Minibinder variants against a Treponema calcineurin-like phosphoesterase

The surface this binder covers is made mostly of loops. They present exposed phenylalanine, methionine and valine side chains, stretches of open backbone and a pair of glutamates. The target is a calcineurin-like phosphoesterase domain-containing protein from Treponema, and the binder is a 63-residue minibinder with three helices. All structures and outcomes described here come from computation, and none has been measured.

Target sequence: MKLLIISDGHGDLEKLKRIKPVADGVDALIFGGDFAAFKKIETGAPFLNELLKIHKNIFAVLGNCDEPEFEKKLKDAGISITGEVKNFAGLIFAGSGGGSKFTGMTPYERTDEELVKDLTDAFEKANITEAGNLVLVCHNPPHGAKVDKVAPMVHVGSKGITAFIEKHKPILVVSGHIHESFAVDKIGETVLVNPGALMEGRYALAEITKNEKGFEVSVELKTLD

Starting binder: VPFFSYNDYLDLAGGDEEKTKKVARKIFREYVALDYPDFSDEELEKFAEEIWEALVARHRANQ

Here is the predicted structure of the unmutated complex.
Amino acid sequence: MKLLIISDGHGDLEKLKRIKPVADGVDALIFGGDFAAFKKIETGAPFLNELLKIHKNIFAVLGNCDEPEFEKKLKDAGISITGEVKNFAGLIFAGSGGGSKFTGMTPYERTDEELVKDLTDAFEKANITEAGNLVLVCHNPPHGAKVDKVAPMVHVGSKGITAFIEKHKPILVVSGHIHESFAVDKIGETVLVNPGALMEGRYALAEITKNEKGFEVSVELKTLD
Amino acid sequence: VPFFSYNDYLDLAGGDEEKTKKVARKIFREYVALDYPDFSDEELEKFAEEIWEALVARHRANQ
């Protein structure tokens, strides 16, 4: 199974159109949030409309630059994984949108408990206690990895999401938010990826294969020409 | 941390490129302090500068 992983589009329709040839070669597309540009919430809907044209199988969460009310548009389009579990190709997808509480300068800032609650609520609603086939999409990255590092020894991610990962051991965690943390890492056997910002021409490709030991995940970081 | 583009921080600074660094570094310093309350003022300024330099480098690469 092949995934195109993009995030942080920030209303950039040009980059979104340029990713179409890559999207045509994959089984599903993950969008890690930030449809809208910073303080330009009206840019989110045009970006969503173009995103829906580039692939038929999309799994998405909101970012911190998206209004929480934009969630209805994702649900109406059938692409939201916030607060629920979706099944696709023998995998289950769950997600958490928004970003950590800070200055209130973005429309969707949340406590660490609120970020995690989306995931625990999704598991409760689906009656899932354990899953060996879980893919997480968390706009706000987990704490303590390459995906949330902003300077030497400085990490800004969610400790609650890290704890959720350590408990449930997803096979893959997709994050965005921190554009400079364009990286692949691991927590235990869990593969972490931040695909960078699509507005900067960055994306990732993942291949997930099932074998006798469970799932094998490989991730390649890519840049548009 | 609100990891906005260089142009977003420029807008927060009222379009003033000389003030953009000061505005951005104040935000970075405050954000780092939330997760690292034991960092000294010197450490906070050091990491805010490093975050700023990474932002500028990424902005130049995208021009």

At the start, binder F4, D8 and L12 gather around target F38, while binder I27, E30, Y31 and L34 in helix 2 surround target F102. Binder V32, Y36 and F47 cover target V154, and binder I51 meets target V150. Near the end of helix 3, binder R58 forms salt bridges with target E180 and E200. Mutations always refer to the binder, and each design is compared with the baseline, the best design up to that point.

Consider Y36N+F47Y, which leaves predicted binding about the same. Binder Y36, in the loop after helix 2, hydrogen-bonds to the backbone of target M153 and H155 and leans on V154, whereas asparagine keeps only the H155 bond. In helix 3, binder Y47 retains target V154 and adds M153. The gain may offset the loss, and the baseline is unchanged.

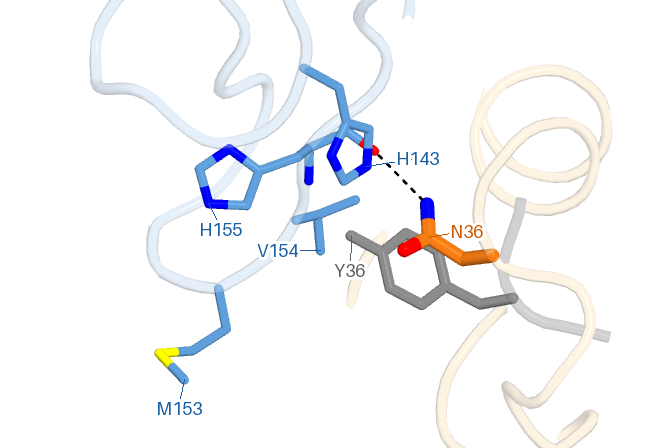
Y36N beside target M153, V154 and H155, with the old side chain gray, the new one orange and target residues blue. The close-ups each come from a single predicted structure, whose polar contacts are dashed; the discussion ignores those that don't recur across predictions.

Predicted binding under I27M+E30V is impaired. Both original helix 2 residues lie against target F102, and binder I27 also reaches target M105. The variant cannot be placed reliably, so there are no new contacts to inspect. Disturbed packing around target F102 is a plausible cause, though either mutation could be responsible. Both are dropped.

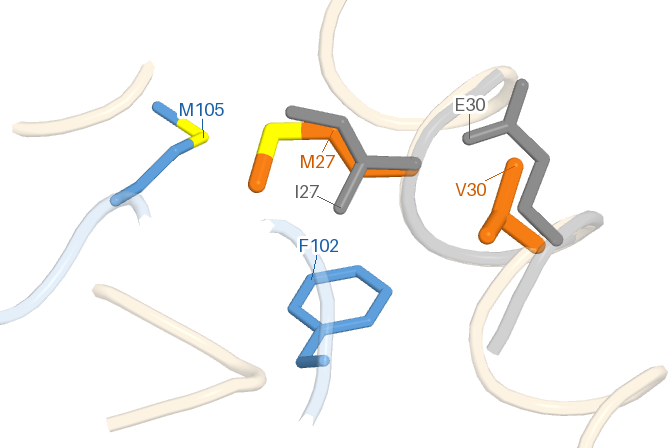
I27M+E30V with target F102 and M105.

The calculations indicate that L34E is roughly neutral toward complex formation. Binder L34 in helix 2 touches target F102, while the glutamate has no lasting contact with the target. This part of the cover over F102 therefore seems dispensable. The baseline keeps its leucine.

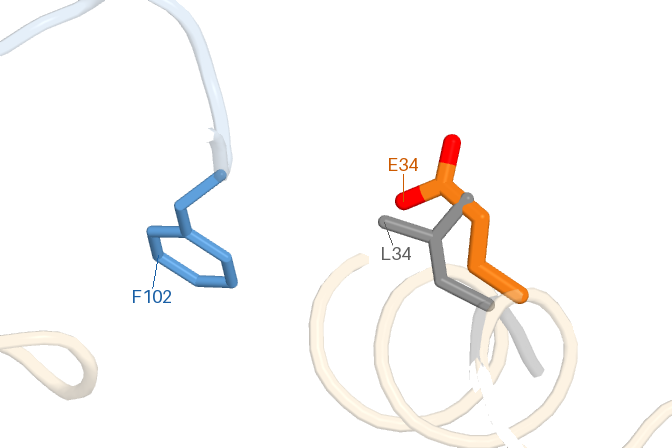
L34E with target F102.

Bottom line on D35F: improved predicted binding. At the end of helix 2, the aspartate only grazes target H155 and V156. Phenylalanine settles against V156, although binder F3 loses its contact with target V150. A nonpolar ring probably suits the valine better than a carboxylate, which is costly to remove from water. D35F enters the baseline.

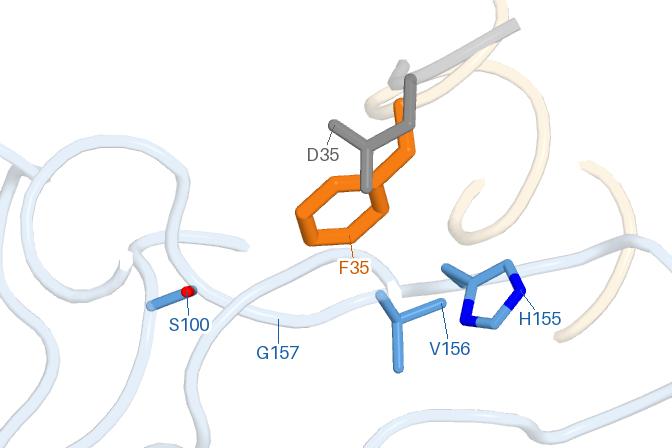
D35F with target S100, H155, V156 and G157.

With F35M+N62Y applied, binding is expected to be reduced. Binder M35 still meets target V156, and Y62 in helix 3 rests on target E200, which the asparagine only brushes in this baseline. Binder F3 also regains target V150, so the contacts do not explain the decline. Flexible methionine may be a poor substitute for the ring, but the tyrosine could equally be the cause. Neither is kept.

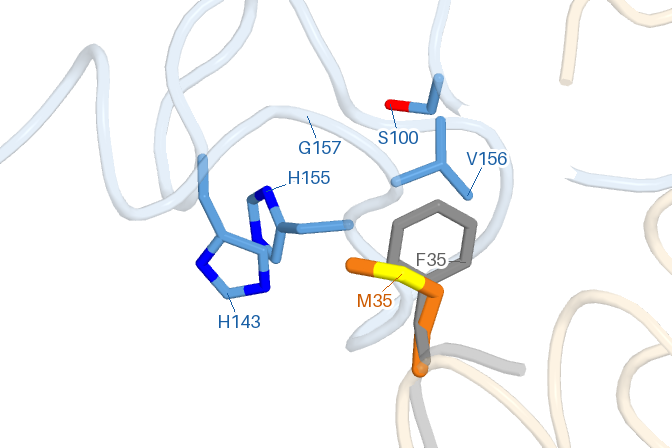
F35M with target S100, H143, H155, V156 and G157.

Next is D8L, which is predicted to hurt binding severely. Binder D8 in helix 1 sits against target F38, and with leucine there the complex has no dependable arrangement. Leucine might look the more natural partner for a phenylalanine, so the contact alone does not account for this. The aspartate may help organize the start of its helix, where negative charge is often favorable. D8 stays.

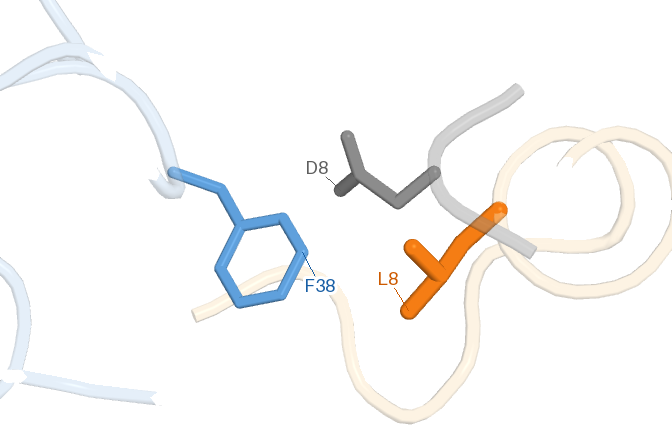
D8L with target F38.

Modelled binding under D8F+E50M is impaired. Binder F8 keeps the contact with target F38. In helix 3, binder M50 lies against target P152 and M153, where the glutamate only skims A151 and P152. The binder also shifts, and its N-terminal loop picks up target D34, C65 and V150. Meanwhile binder E30 leaves target F102, and binder V32 and Y36 leave target V154. These losses may outweigh the new contacts, though the shift cannot be assigned to either mutation. The baseline stands.

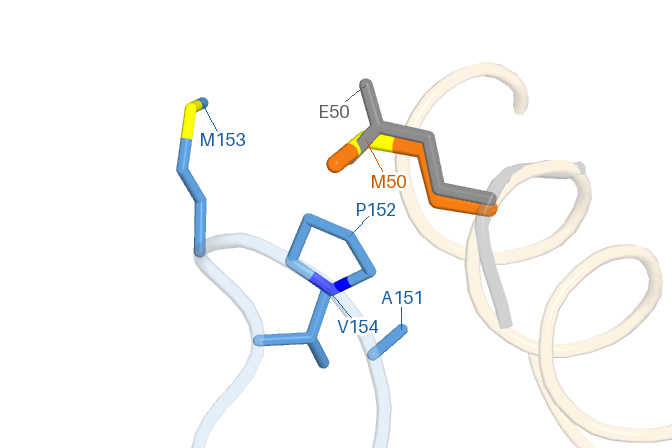
E50M with target A151, P152, M153 and V154, the old binder laid onto the new pose.

The calculations indicate that F35I+I51L strongly disfavors complex formation. In the baseline, binder F35 covers target V156 and binder I51 in helix 3 covers target V150. The variant has no trustworthy placement. Both replacements remain hydrophobic, which suggests that shape matters at one or both sites: one mutation removes a ring and the other moves a branch point. Both are discarded.

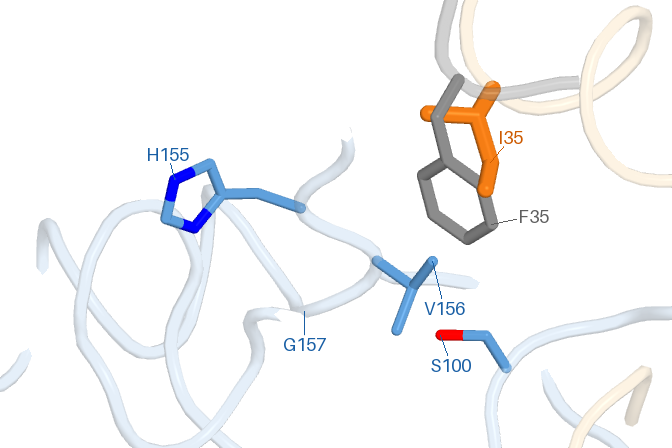
F35I with target S100, H155, V156 and G157.

Bottom line on F47Y alone: predicted binding essentially unaffected. Either ring at this helix 3 position rests on target V154. The added hydroxyl appears to be tolerated without contributing, in line with the earlier design that included it. The baseline retains F47.

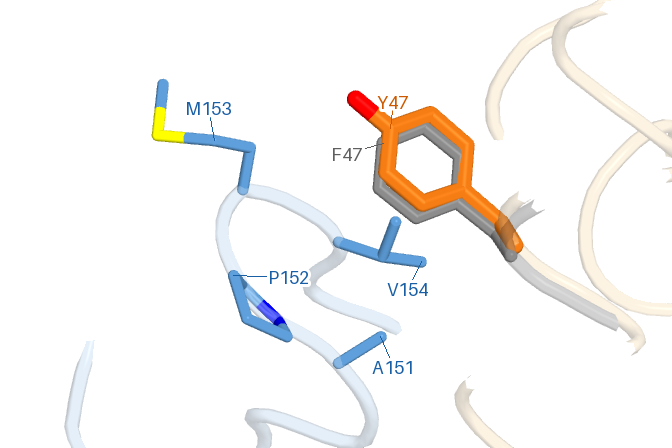
F47Y with target A151, P152, M153 and V154.

With F3G+F4L applied, binding is predicted to be enhanced. The baseline's N-terminal loop sits differently from that of the starting design, with binder F3 on target F38 and T106 and binder F4 making no consistent contact. After the mutations, binder L4 takes over target F38. Binder G3 uses its backbone to hydrogen-bond with target H10 and with the backbone of target H177. Glycine's small size and flexibility may let the main chain approach while leucine supplies the nonpolar contact, but their effects are not separated. Both are carried forward.

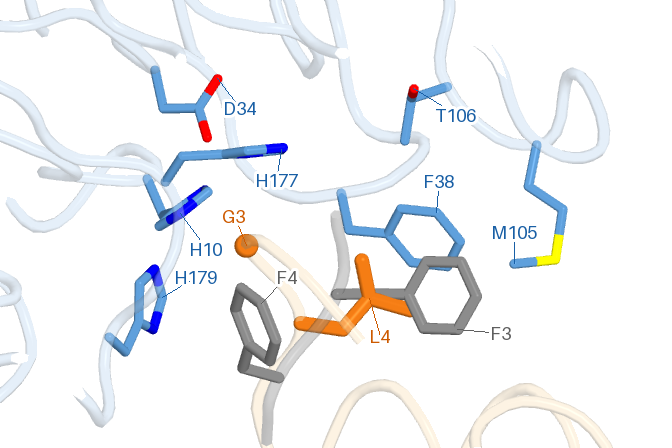
F3G+F4L with target H10, F38, T106 and H177.

Now take V32A, which greatly weakens predicted binding. Binder V32 in helix 2 presses against target V154, and alanine no longer holds that contact. Removing just two methyl groups probably leaves a gap in a close hydrophobic fit, and may also loosen the binder's own packing. V32 is retained.

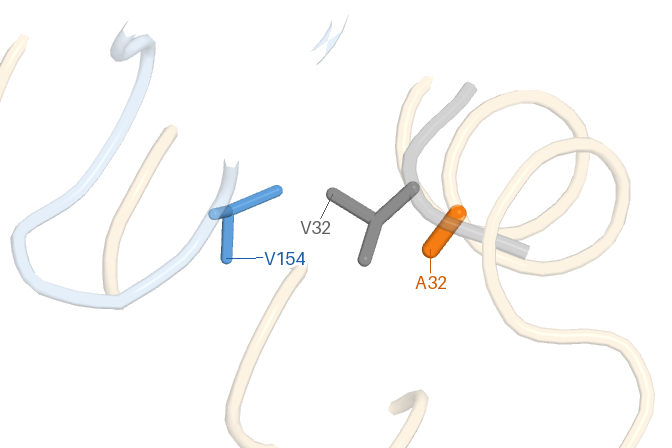
V32A with target V154.

Computed binding under A54D is improved. Binder A54 in helix 3 has no persistent target contact, whereas the aspartate reaches target E180. This brings two negative charges together, which would normally be unfavorable, so the direct contact is no clear explanation. Binder N62 gains a hydrogen bond to the backbone of target M199, perhaps reflecting a better seating of the helix end. A54D joins the baseline.

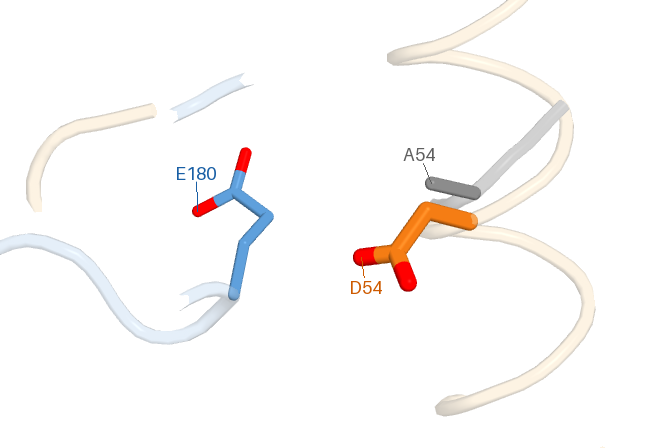
A54D with target E180.

The calculations indicate that Y9I makes little difference to complex formation. Binder Y9 in helix 1 makes only glancing contact with target F102, and isoleucine has no regular partner on the target. Elsewhere, binder L12 trades target M105 for K39, binder G3 loses its bond to target H10, and binder D54 comes away from target E180. Position 9 appears peripheral, and these rearrangements carry no evident net cost. The mutation is not adopted.

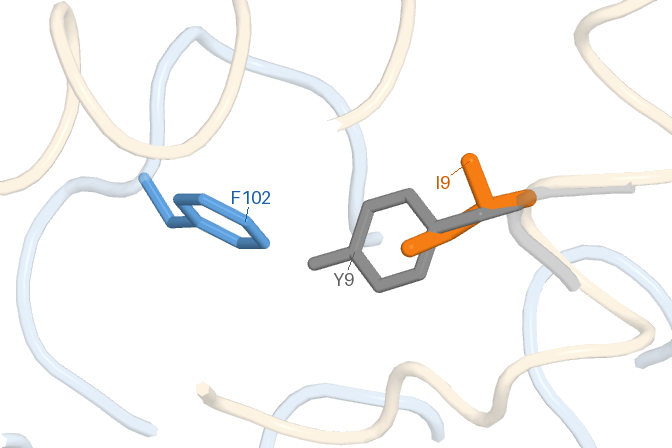
Y9I with target F102.

Bottom line on D8L+V32Y: far poorer predicted binding. The mutations replace binder side chains that meet target F38 and V154, respectively, and no credible bound structure emerges. D8L is very damaging by itself in an earlier baseline and could be sufficient here. Tyrosine may also be too bulky for the valine's place, but this design cannot establish that. Neither is carried forward.

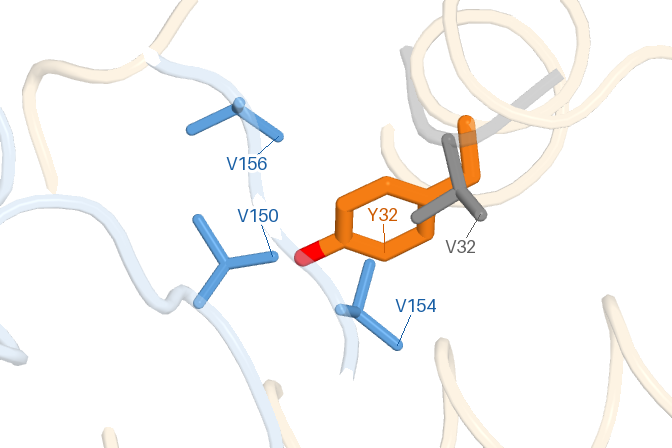
V32Y with target V150, V154 and V156, the variant laid onto the earlier design's pose.

With P2I+E50L applied, binding is expected to be enhanced. In the N-terminal loop, binder P2 touches target F102 and H177. Isoleucine lies against target F102 and M105 and makes a backbone hydrogen bond to target N64. Replacing proline frees a backbone NH and relaxes the chain's geometry, which may permit this fit. In helix 3, binder L50 stays at the fringe of target A151 and P152, like the glutamate it replaces. Elsewhere, binder V1 gains target V150, binder E30 regains target F102, and binder Y36 recovers its bond to the backbone of target M153, while binder D54 loses its packing against target E180. The contacts change more at position 2 than at 50, but the gain belongs to the pair, and both are kept.

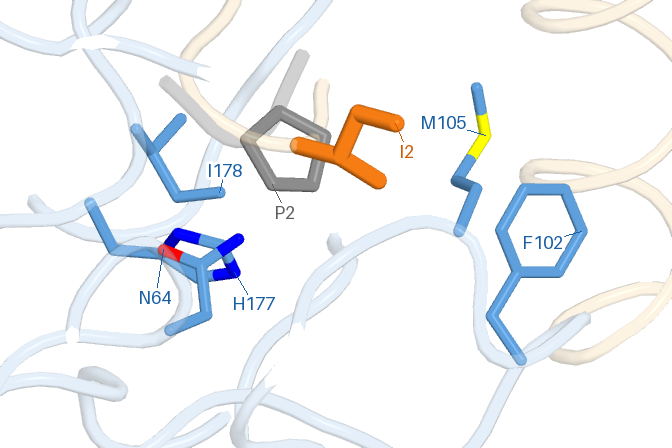
P2I with target N64, F102, M105, H177 and I178.

The best design overall carries P2I+F3G+F4L+D35F+E50L+A54D. It is predicted to bind far better than the starting design, and its interface is modelled with confidence.

Final binder: VIGLSYNDYLDLAGGDEEKTKKVARKIFREYVALFYPDFSDEELEKFAELIWEDLVARHRANQ

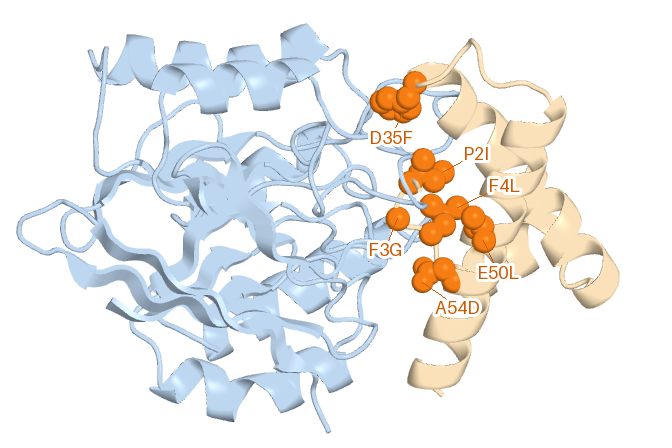
The whole final complex, with the target pale blue, the binder pale orange and side chains that differ from the start as orange spheres.

The predictions favor a binder that fits nonpolar side chains closely over target V150, V154 and V156. The clearest evidence is for valine at binder position 32 and phenylalanine at 35. The best design supports them with isoleucine at 51 and an aromatic ring at 47, where phenylalanine and tyrosine do about equally well. At the N-terminus, the favored combination is I2, G3 and L4, whose backbone bonds to target N64, H10 and H177 while its aliphatic side chains cover target F102, M105 and F38. Aspartate is preferred at binder positions 8 and 54, although the contacts explain neither preference. The best design also keeps binder I27, E30 and Y31 around target F102, and a positive charge at binder 58 beside target E180 and E200, though positions 31 and 58 are untested. Binder positions 9, 34 and 36 tolerate the replacements tried.

The predictions argue most directly against shrinking binder V32 to alanine or putting leucine at 8. They also disfavor I27M+E30V, D8F+E50M and both pairs that remove the ring at 35, with the responsible mutation unresolved in each case. On this surface they favor side chains of fitting shape and a backbone within reach of hydrogen-bond partners, and extra hydrophobicity alone is an unreliable guide.